Side-chain swaps in a minibinder against a DUF86 protein

A methionine sits at the heart of this site on the target, a DUF86 domain-containing protein. It shares a helix with an asparagine and several nonpolar residues, and charged side chains lie nearby.

Target sequence: MYERILTIETLEQIETTVENLLKSTVHIEETDELTKSADGMLRLNGICMSFIIIGEEIKRIDRYTKKQFLPNYPSIPWNDIMGMRDRIAHGYFEIDIDVIFDTLKNDIPPLLAVIKQMKKDITISE

Starting minibinder, 65 residues with two helices: DKEYVKELRSAIKQLDKYVDQFVEYFAKRISEDDNSSDSIETLAFYLRFFSKQRRILEELLEENQ

Here is the predicted structure of the unmutated complex.
């Protein structure tokens, strides 16, 4: 049996974090924008913080559902998202900007759509 | 120049706010017995990254004052 209330609350936290991340990064089109200015470095820090939090909150979903909920949504690379700390920390003290940019552009937008569907599905299954 | 110095100061201030938010997030997780050495290691990783970026901005600020 799921920790249903905790799962819904965690999905809502993830949704808010992902929405804020996408809104604040909608205009970023190239990796150079994240490294060449004080504003870019600030955005890079915010992106990294958001990625880490998203990964940690997804791990909590997996715990609350005994690893039986996420597999129903195979379009999302859940293991990559849950391993976000290690993906970001490529090399000691180095950040892999290409991985960060690719994740932001290719993995995060589909995640939002799936999170919204997950909230709908778990609410209906009451 | 004056606008660049303002930009640098604003960036440093906002970085400090991100650190505060991140620390508060993990402090809550640890206090709820969702603790582990993993949570502490994640916090430590981010703080080292933040410290490095903050140092770079501080050096730029010093060079332009």
């Amino acid at each position: 049996m799921y920790e249903r209330i905790l799962t819904i609350e965690t999905l809502e936290q993830i949704e808010t974090t992902v929405e804020n991340l996408l809104k604040s990064t909608v205009h970023i089109e190239e990796t150079d924008e994240l490294t060449k200015s004080a504003d870019g470095m600030l955005r890079l820090n915010g992106i990294c913080m958001s990625f880490i939090i998203i990964g940690e909150e997804i791990k909590r979903i997996d715990r609350y559902t005994k690893k039986q909920f996420l597999p129903n949504y195979p379009s999302i690379p859940w293991n990559d998202i849950m391993g976000m700390r290690d993906r970001i920390a490529h090399g000691y003290f180095e950040i892999d900007i290409d991985v960060i940019f690719d994740t932001l552009k290719n993995d995060i937008p589909p995640l939002l759509a799936v999170i919204k569907q997950m909230k709908k599905d778990i609410t209906i299954s009451e | 120049d004056k606008e660049y110095v303002k930009e640098l100061r604003s960036a440093i201030k906002q970085l400090d706010k991100y650190v505060d938010q991140f620390v508060e997030y993990f402090a809550k997780r640890i206090s709820e017995d969702d603790n582990s050495s993993d949570s502490i290691e994640t916090l430590a990783f981010y703080l080292r990254f933040f410290s490095k970026q903050r140092r770079i901005l501080e050096e730029l600020l010093e060079e332009n004052q």

All structures and binding outcomes here are computed predictions, and none is measured. Each round applies a few swaps to the incumbent, the best design so far.

Round 1. F49L+L57F is predicted to improve binding and becomes the incumbent. On the binder's second helix, L49 keeps target C48 and I95 but gives up L44 and N45, while F57 covers target A38 and M41 as leucine did. Binder Y18 and I56 also lose contacts, so the contacts alone do not explain the gain.

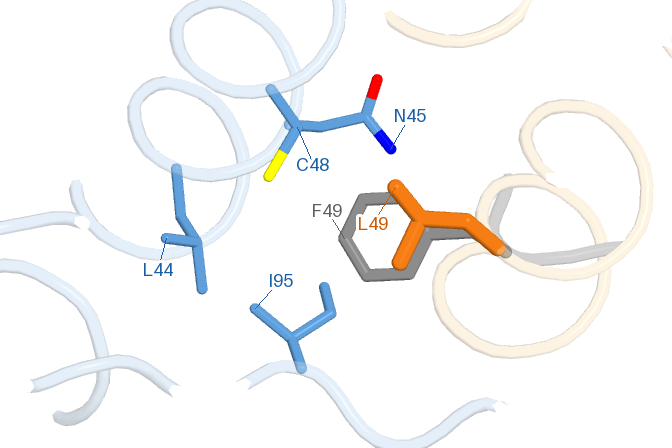
F49L beside target L44, N45, C48 and I95, with the old side chain gray, the new one orange and target residues blue. Dashes in these pictures mark polar contacts in a single prediction; the discussion ignores those that don't recur across predictions.

Round 2. With E7K+A11W+Y25I, predicted affinity falls sharply, and no reliable complex emerges. On the binder's first helix, E7 and A11 only graze the target, whereas Y25 lies against target I53 and hydrogen-bonds to E57. Isoleucine cannot make that bond, and tryptophan may be too bulky at position 11.

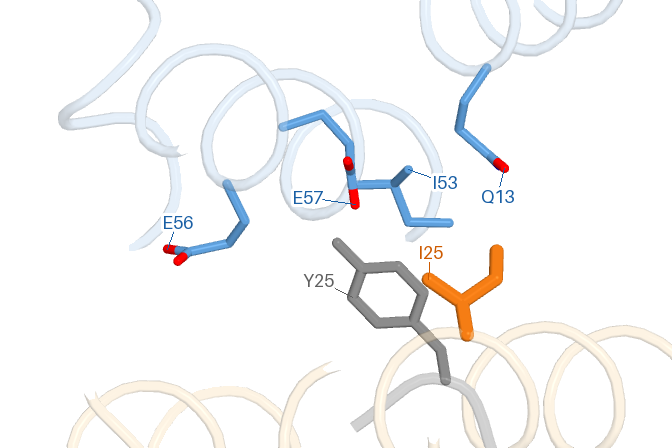
Y25I with target Q13, I53, E56 and E57.

Round 3. A11W+F22Y+E41Q is predicted to be very damaging, leaving the binder's placement uncertain. The swaps add a hydroxyl to a ring facing target M49, I52 and I53, and remove the charge that pairs with target R85. A11W recurs from round 2, which makes it a suspect without isolating it.

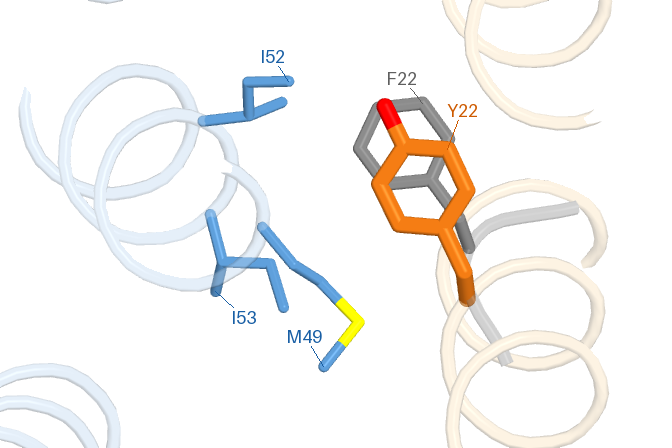
F22Y among target M49, I52 and I53.

Round 4. The predicted effect of S39Y+Y46M+L60M is strongly positive, and all three second-helix swaps join the incumbent. Y39 rests against target E56, which serine only brushed, while M60 has no steady partner. M46 gives up tyrosine's hydrogen bond to target N45 and lies against C48, M49 and I52. Binder F50 now reaches target N45 and M49, and binder Q53 regains a hydrogen bond to N45 seen in the starting design. Flexible methionine may fit this nonpolar patch better and let its neighbors settle, though the credit cannot be divided.

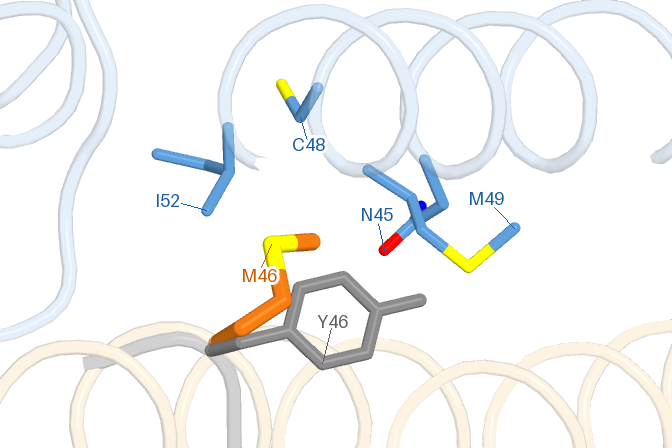
Y46M with target N45, C48, M49 and I52.

Round 5. F45I+F50Q is expected to hurt badly. On the second helix, I45 keeps target R85 and A89 but loses I88. Q50 trades packing on target N45 and M49 for a hydrogen bond to N45, while binder Q53 loses its own. Removing both rings probably costs too much nonpolar coverage.

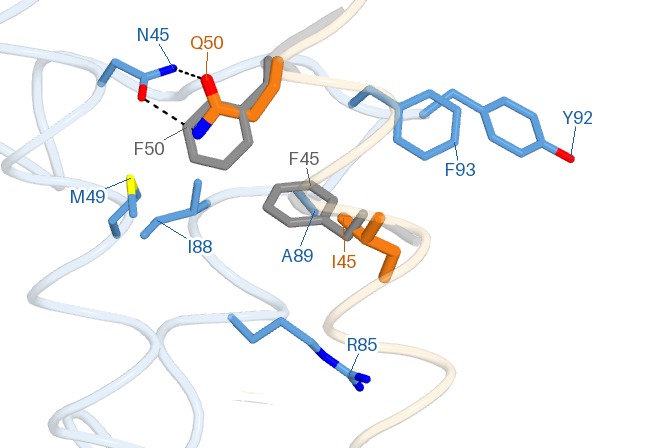
F45I+F50Q near target N45, M49, R85, I88 and A89.

Round 6. F50Q+Q53L is predicted to impair binding. Q50 no longer reaches target M49, and L53 stays against target M41 and N45 without glutamine's hydrogen bond. New contacts from binder I56 and M60 to target M41 apparently do not compensate.

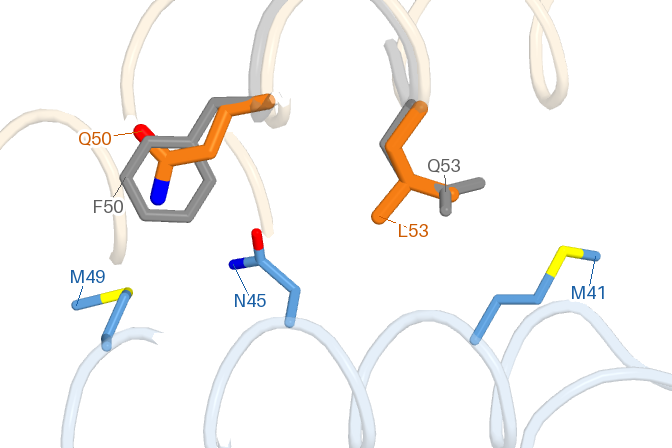
F50Q+Q53L with target M41, N45 and M49.

Round 7. Predicted affinity falls steeply with Q14F+Y25S+F45K, and there is no dependable pose to inspect. In the incumbent, Q14 touches target L42, Y25 meets target I53 and E57, and F45 covers target R85, I88 and A89. Serine is probably too short to replace tyrosine, and lysine may be repelled by R85.

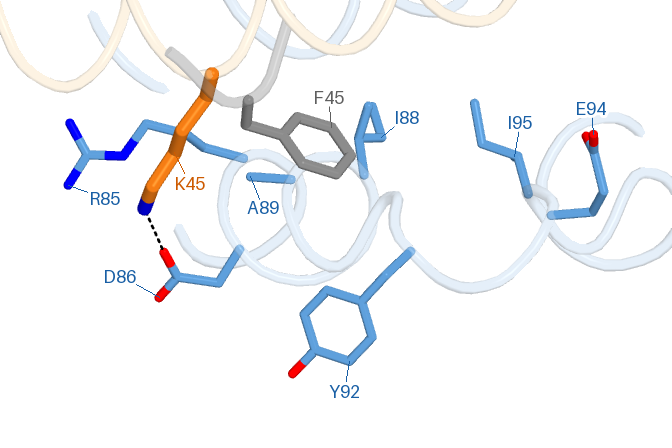
F45K near target R85, D86, I88 and A89.

Round 8. Y18Q+F45I+Q53L has a negative predicted effect. On the first helix, Y18 lies over target L42, G46 and M49; Q18 loses G46 but hydrogen-bonds to target N45 and the L42 backbone. I45 retains only target A89, and L53 cannot bond to N45. The new polar contacts seem not to repay these losses.

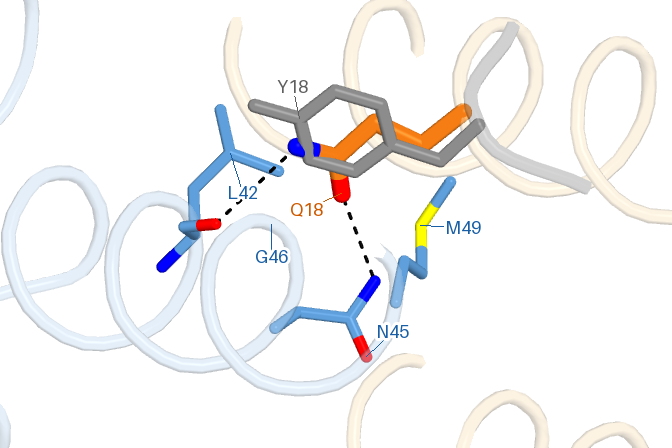
Y18Q beside target L42, N45, G46 and M49.

Round 9. Y18Q+F22D+Q53L is expected to hurt. Q18 bonds to target N45, which L53 cannot do, but tyrosine's packing is gone. D22 only skims target M49 and I53, and binder F26 loses target I52. A short, charged side chain is probably a poor cover for this greasy surface.

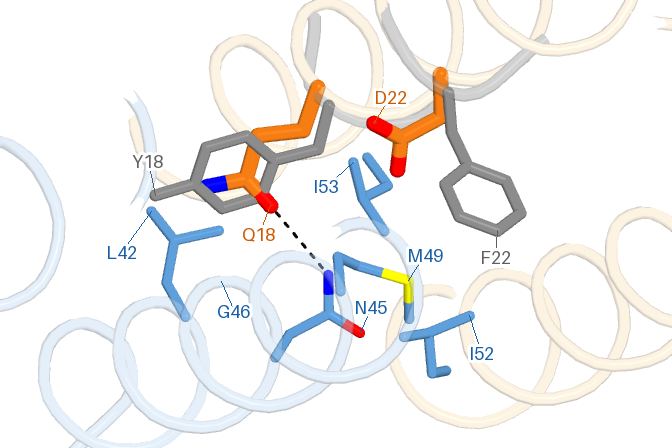
Y18Q+F22D with target L42, N45, G46, M49, I52 and I53.

Round 10. Predicted affinity falls with F45I+E59K. Binder position 59 has no steady target contact before or after, while I45 again loses target I88. This points to the missing ring, although the charge reversal could act at a distance. A hydrogen bond gained between binder K52 and the target F93 backbone is not enough.

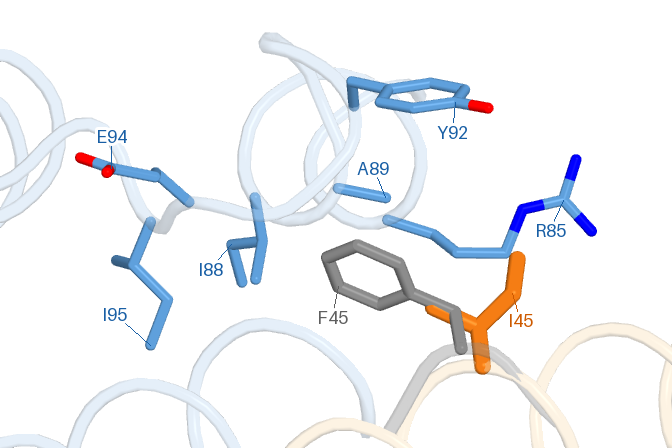
F45I with target R85, I88, A89 and Y92.

Round 11. F22D+F45I+K52E is predicted to impair binding severely. D22 gives up most of the ring's contact with target M49, I52 and I53, and I45 loses target I88. On the second helix, E52 exchanges lysine's salt bridge with target E94 for contacts along G91, Y92 and F93, including a backbone hydrogen bond. The lost packing and charge pairing likely outweigh these additions.

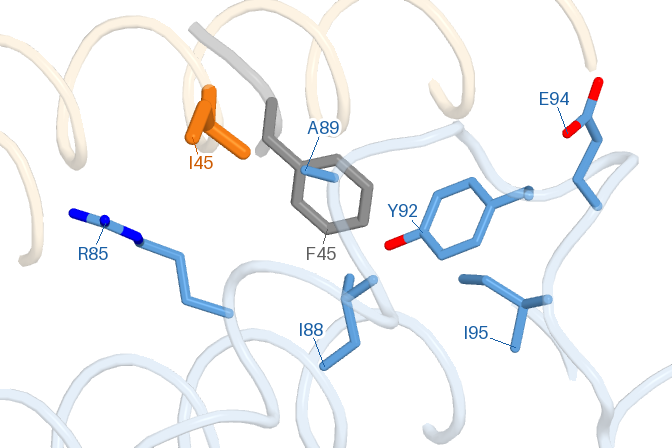
F45I amid target R85, I88, A89, E94 and I95.

Round 12. The predicted effect of R48K+Q53L is negative. K48 keeps arginine's charge and its contact with target F93. L53 drops the hydrogen bond to target N45, and binder L15 loses touch with that asparagine too, making Q53L the likelier cause.

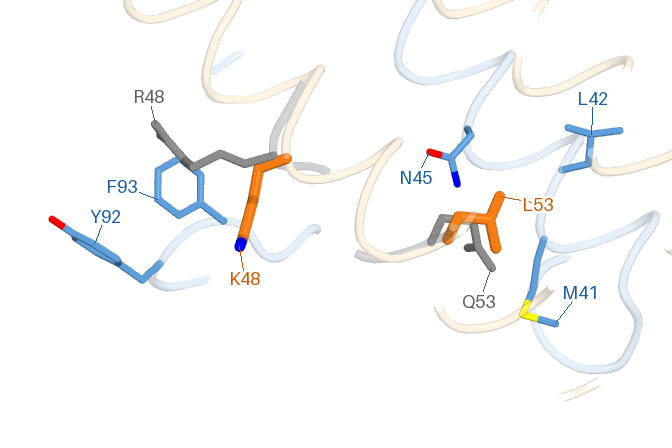
R48K+Q53L with target M41, L42, N45, Y92 and F93.

Round 13. A11L+F22D is expected to hurt greatly. L11 reaches target A38, D39 and L42, more than alanine did, but D22 holds only target M49, and binder F26 loses target I52 and E56. Extra contact at the edge seems no substitute for the aromatic center. The contacts do not clearly show why F22D accompanies a smaller drop in round 9.

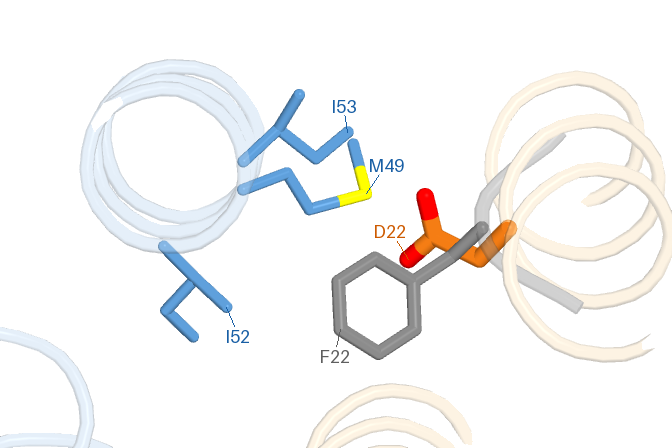
F22D facing target M49, I52 and I53.

Round 14. K17A+Q53L is predicted to be damaging. Binder position 17 has no stable contact in either form, so this comes close to testing Q53L alone. Leucine still touches target M41 and N45, but N45 loses both the hydrogen bond and its contact with binder L15. The asparagine's amide probably needs a polar partner here.

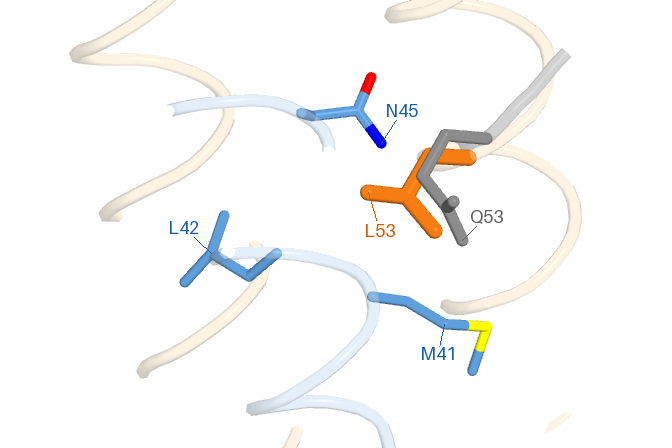
Q53L beside target M41, L42 and N45.

Round 15. With Y18E+F22Y, predicted affinity falls a long way. E18 hardly reaches target L42 and N45, abandoning G46 and M49. Y22 keeps target M49 and I53 but loses I52, as does binder F26. Both swaps add polarity over a largely nonpolar surface, a plausible source of the penalty.

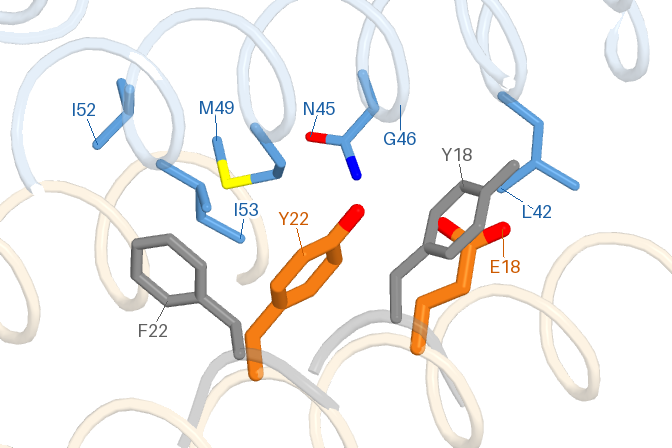
Y18E+F22Y with target L42, N45, G46, M49, I52 and I53.

Round 16. L15F+Q53L has a strongly negative predicted effect. On the first helix, F15 keeps target N45 but loses L42, while L53 loses target M41 and the bond to N45. Salt bridges to target R60 and R85 also disappear. The drop exceeds those of other Q53L rounds, suggesting that a ring fits poorly at position 15.

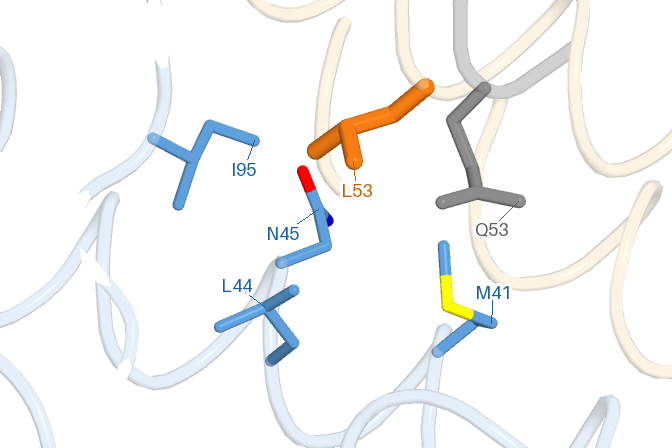
Q53L among target M41, L44, N45 and I95.

Round 17. L8M+L15M+L49N is predicted to be highly damaging. M8 still only grazes target A38, and M15 keeps target L42 and N45, but N49 loses leucine's contact with target I95. The binder shifts, taking its Y18 off target L42 and M49. A polar residue at position 49 may remove a nonpolar anchor.

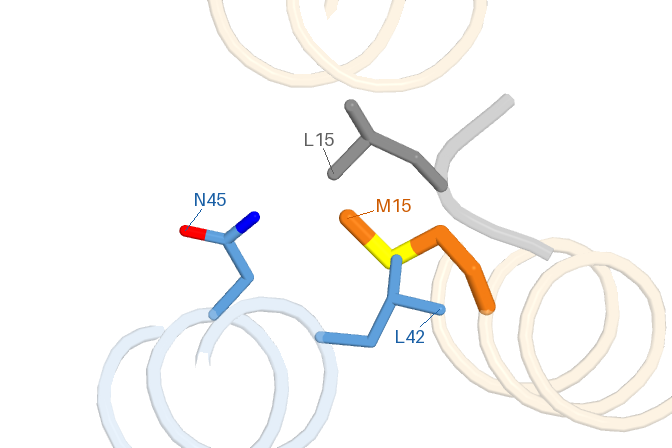
L15M next to target L42 and N45.

Round 18. Predicted affinity falls heavily with L15D+L49I. D15 keeps target L42 but loses N45, and I49 meets target Y92 and F93 instead of I95. The pose moves again, with binder Q14 and Y18 leaving L42. A charge against that leucine, isoleucine's different branching, or both could be responsible.

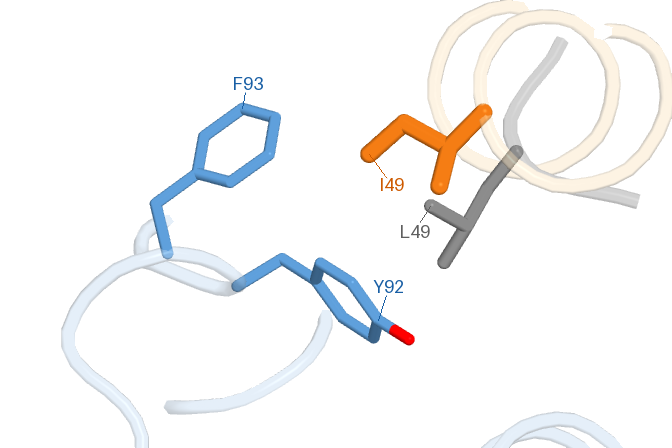
L49I near target Y92 and F93, with the old binder laid onto the new pose.

Round 19. Q14F+T42W+F50V is expected to hurt severely, and the binder cannot be placed with confidence. Tryptophan replaces the small threonine that hydrogen-bonds to target R85, valine replaces the ring over target N45 and M49, and F14 adds bulk beside target L42. Any of these could contribute.

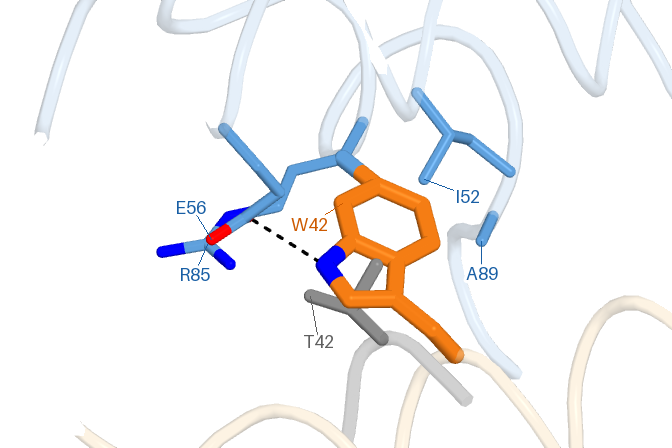
T42W with target I52, E56, R85 and A89.

The best design is the incumbent from round 4, carrying S39Y+Y46M+F49L+L57F+L60M. Its predicted binding is far better than the starting design's, and its interface is modelled with confidence.

Final sequence: DKEYVKELRSAIKQLDKYVDQFVEYFAKRISEDDNSSDYIETLAFMLRLFSKQRRIFEEMLEENQ

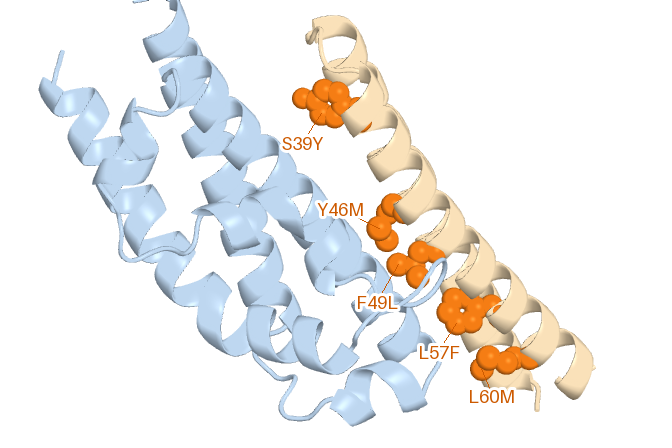
The final complex, with the target pale blue, the binder pale orange and side chains that differ from the start as orange spheres.

The predictions favor a nonpolar cover over target M49 and its neighbors, supplied by aromatic rings at binder positions 18, 22, 26 and 50 and a flexible methionine at 46. Around it, they favor binder L15 against target L42, binder L49 against target I95, and binder F45 across target R85, I88 and A89. Target N45 is the polar exception, and appears better served by a hydrogen-bonding glutamine at binder position 53 than by leucine.

At the rim, the favored design answers target E57 with Y25 and R29, target R85 with E41 and T42, target R60 and R63 with E32 and D33, and target E94 with K52. Binder Y39 and F57 also pack on the target, though their separate contributions are unknown. The predictions disfavor designs with acids at binder positions 15, 18 or 22, larger side chains at 11, a ring at 15, or no ring at 25, 45 or 50. Because every round combines swaps, these preferences are inferences, firmest where the pattern repeats: keep F22, F45 and Q53.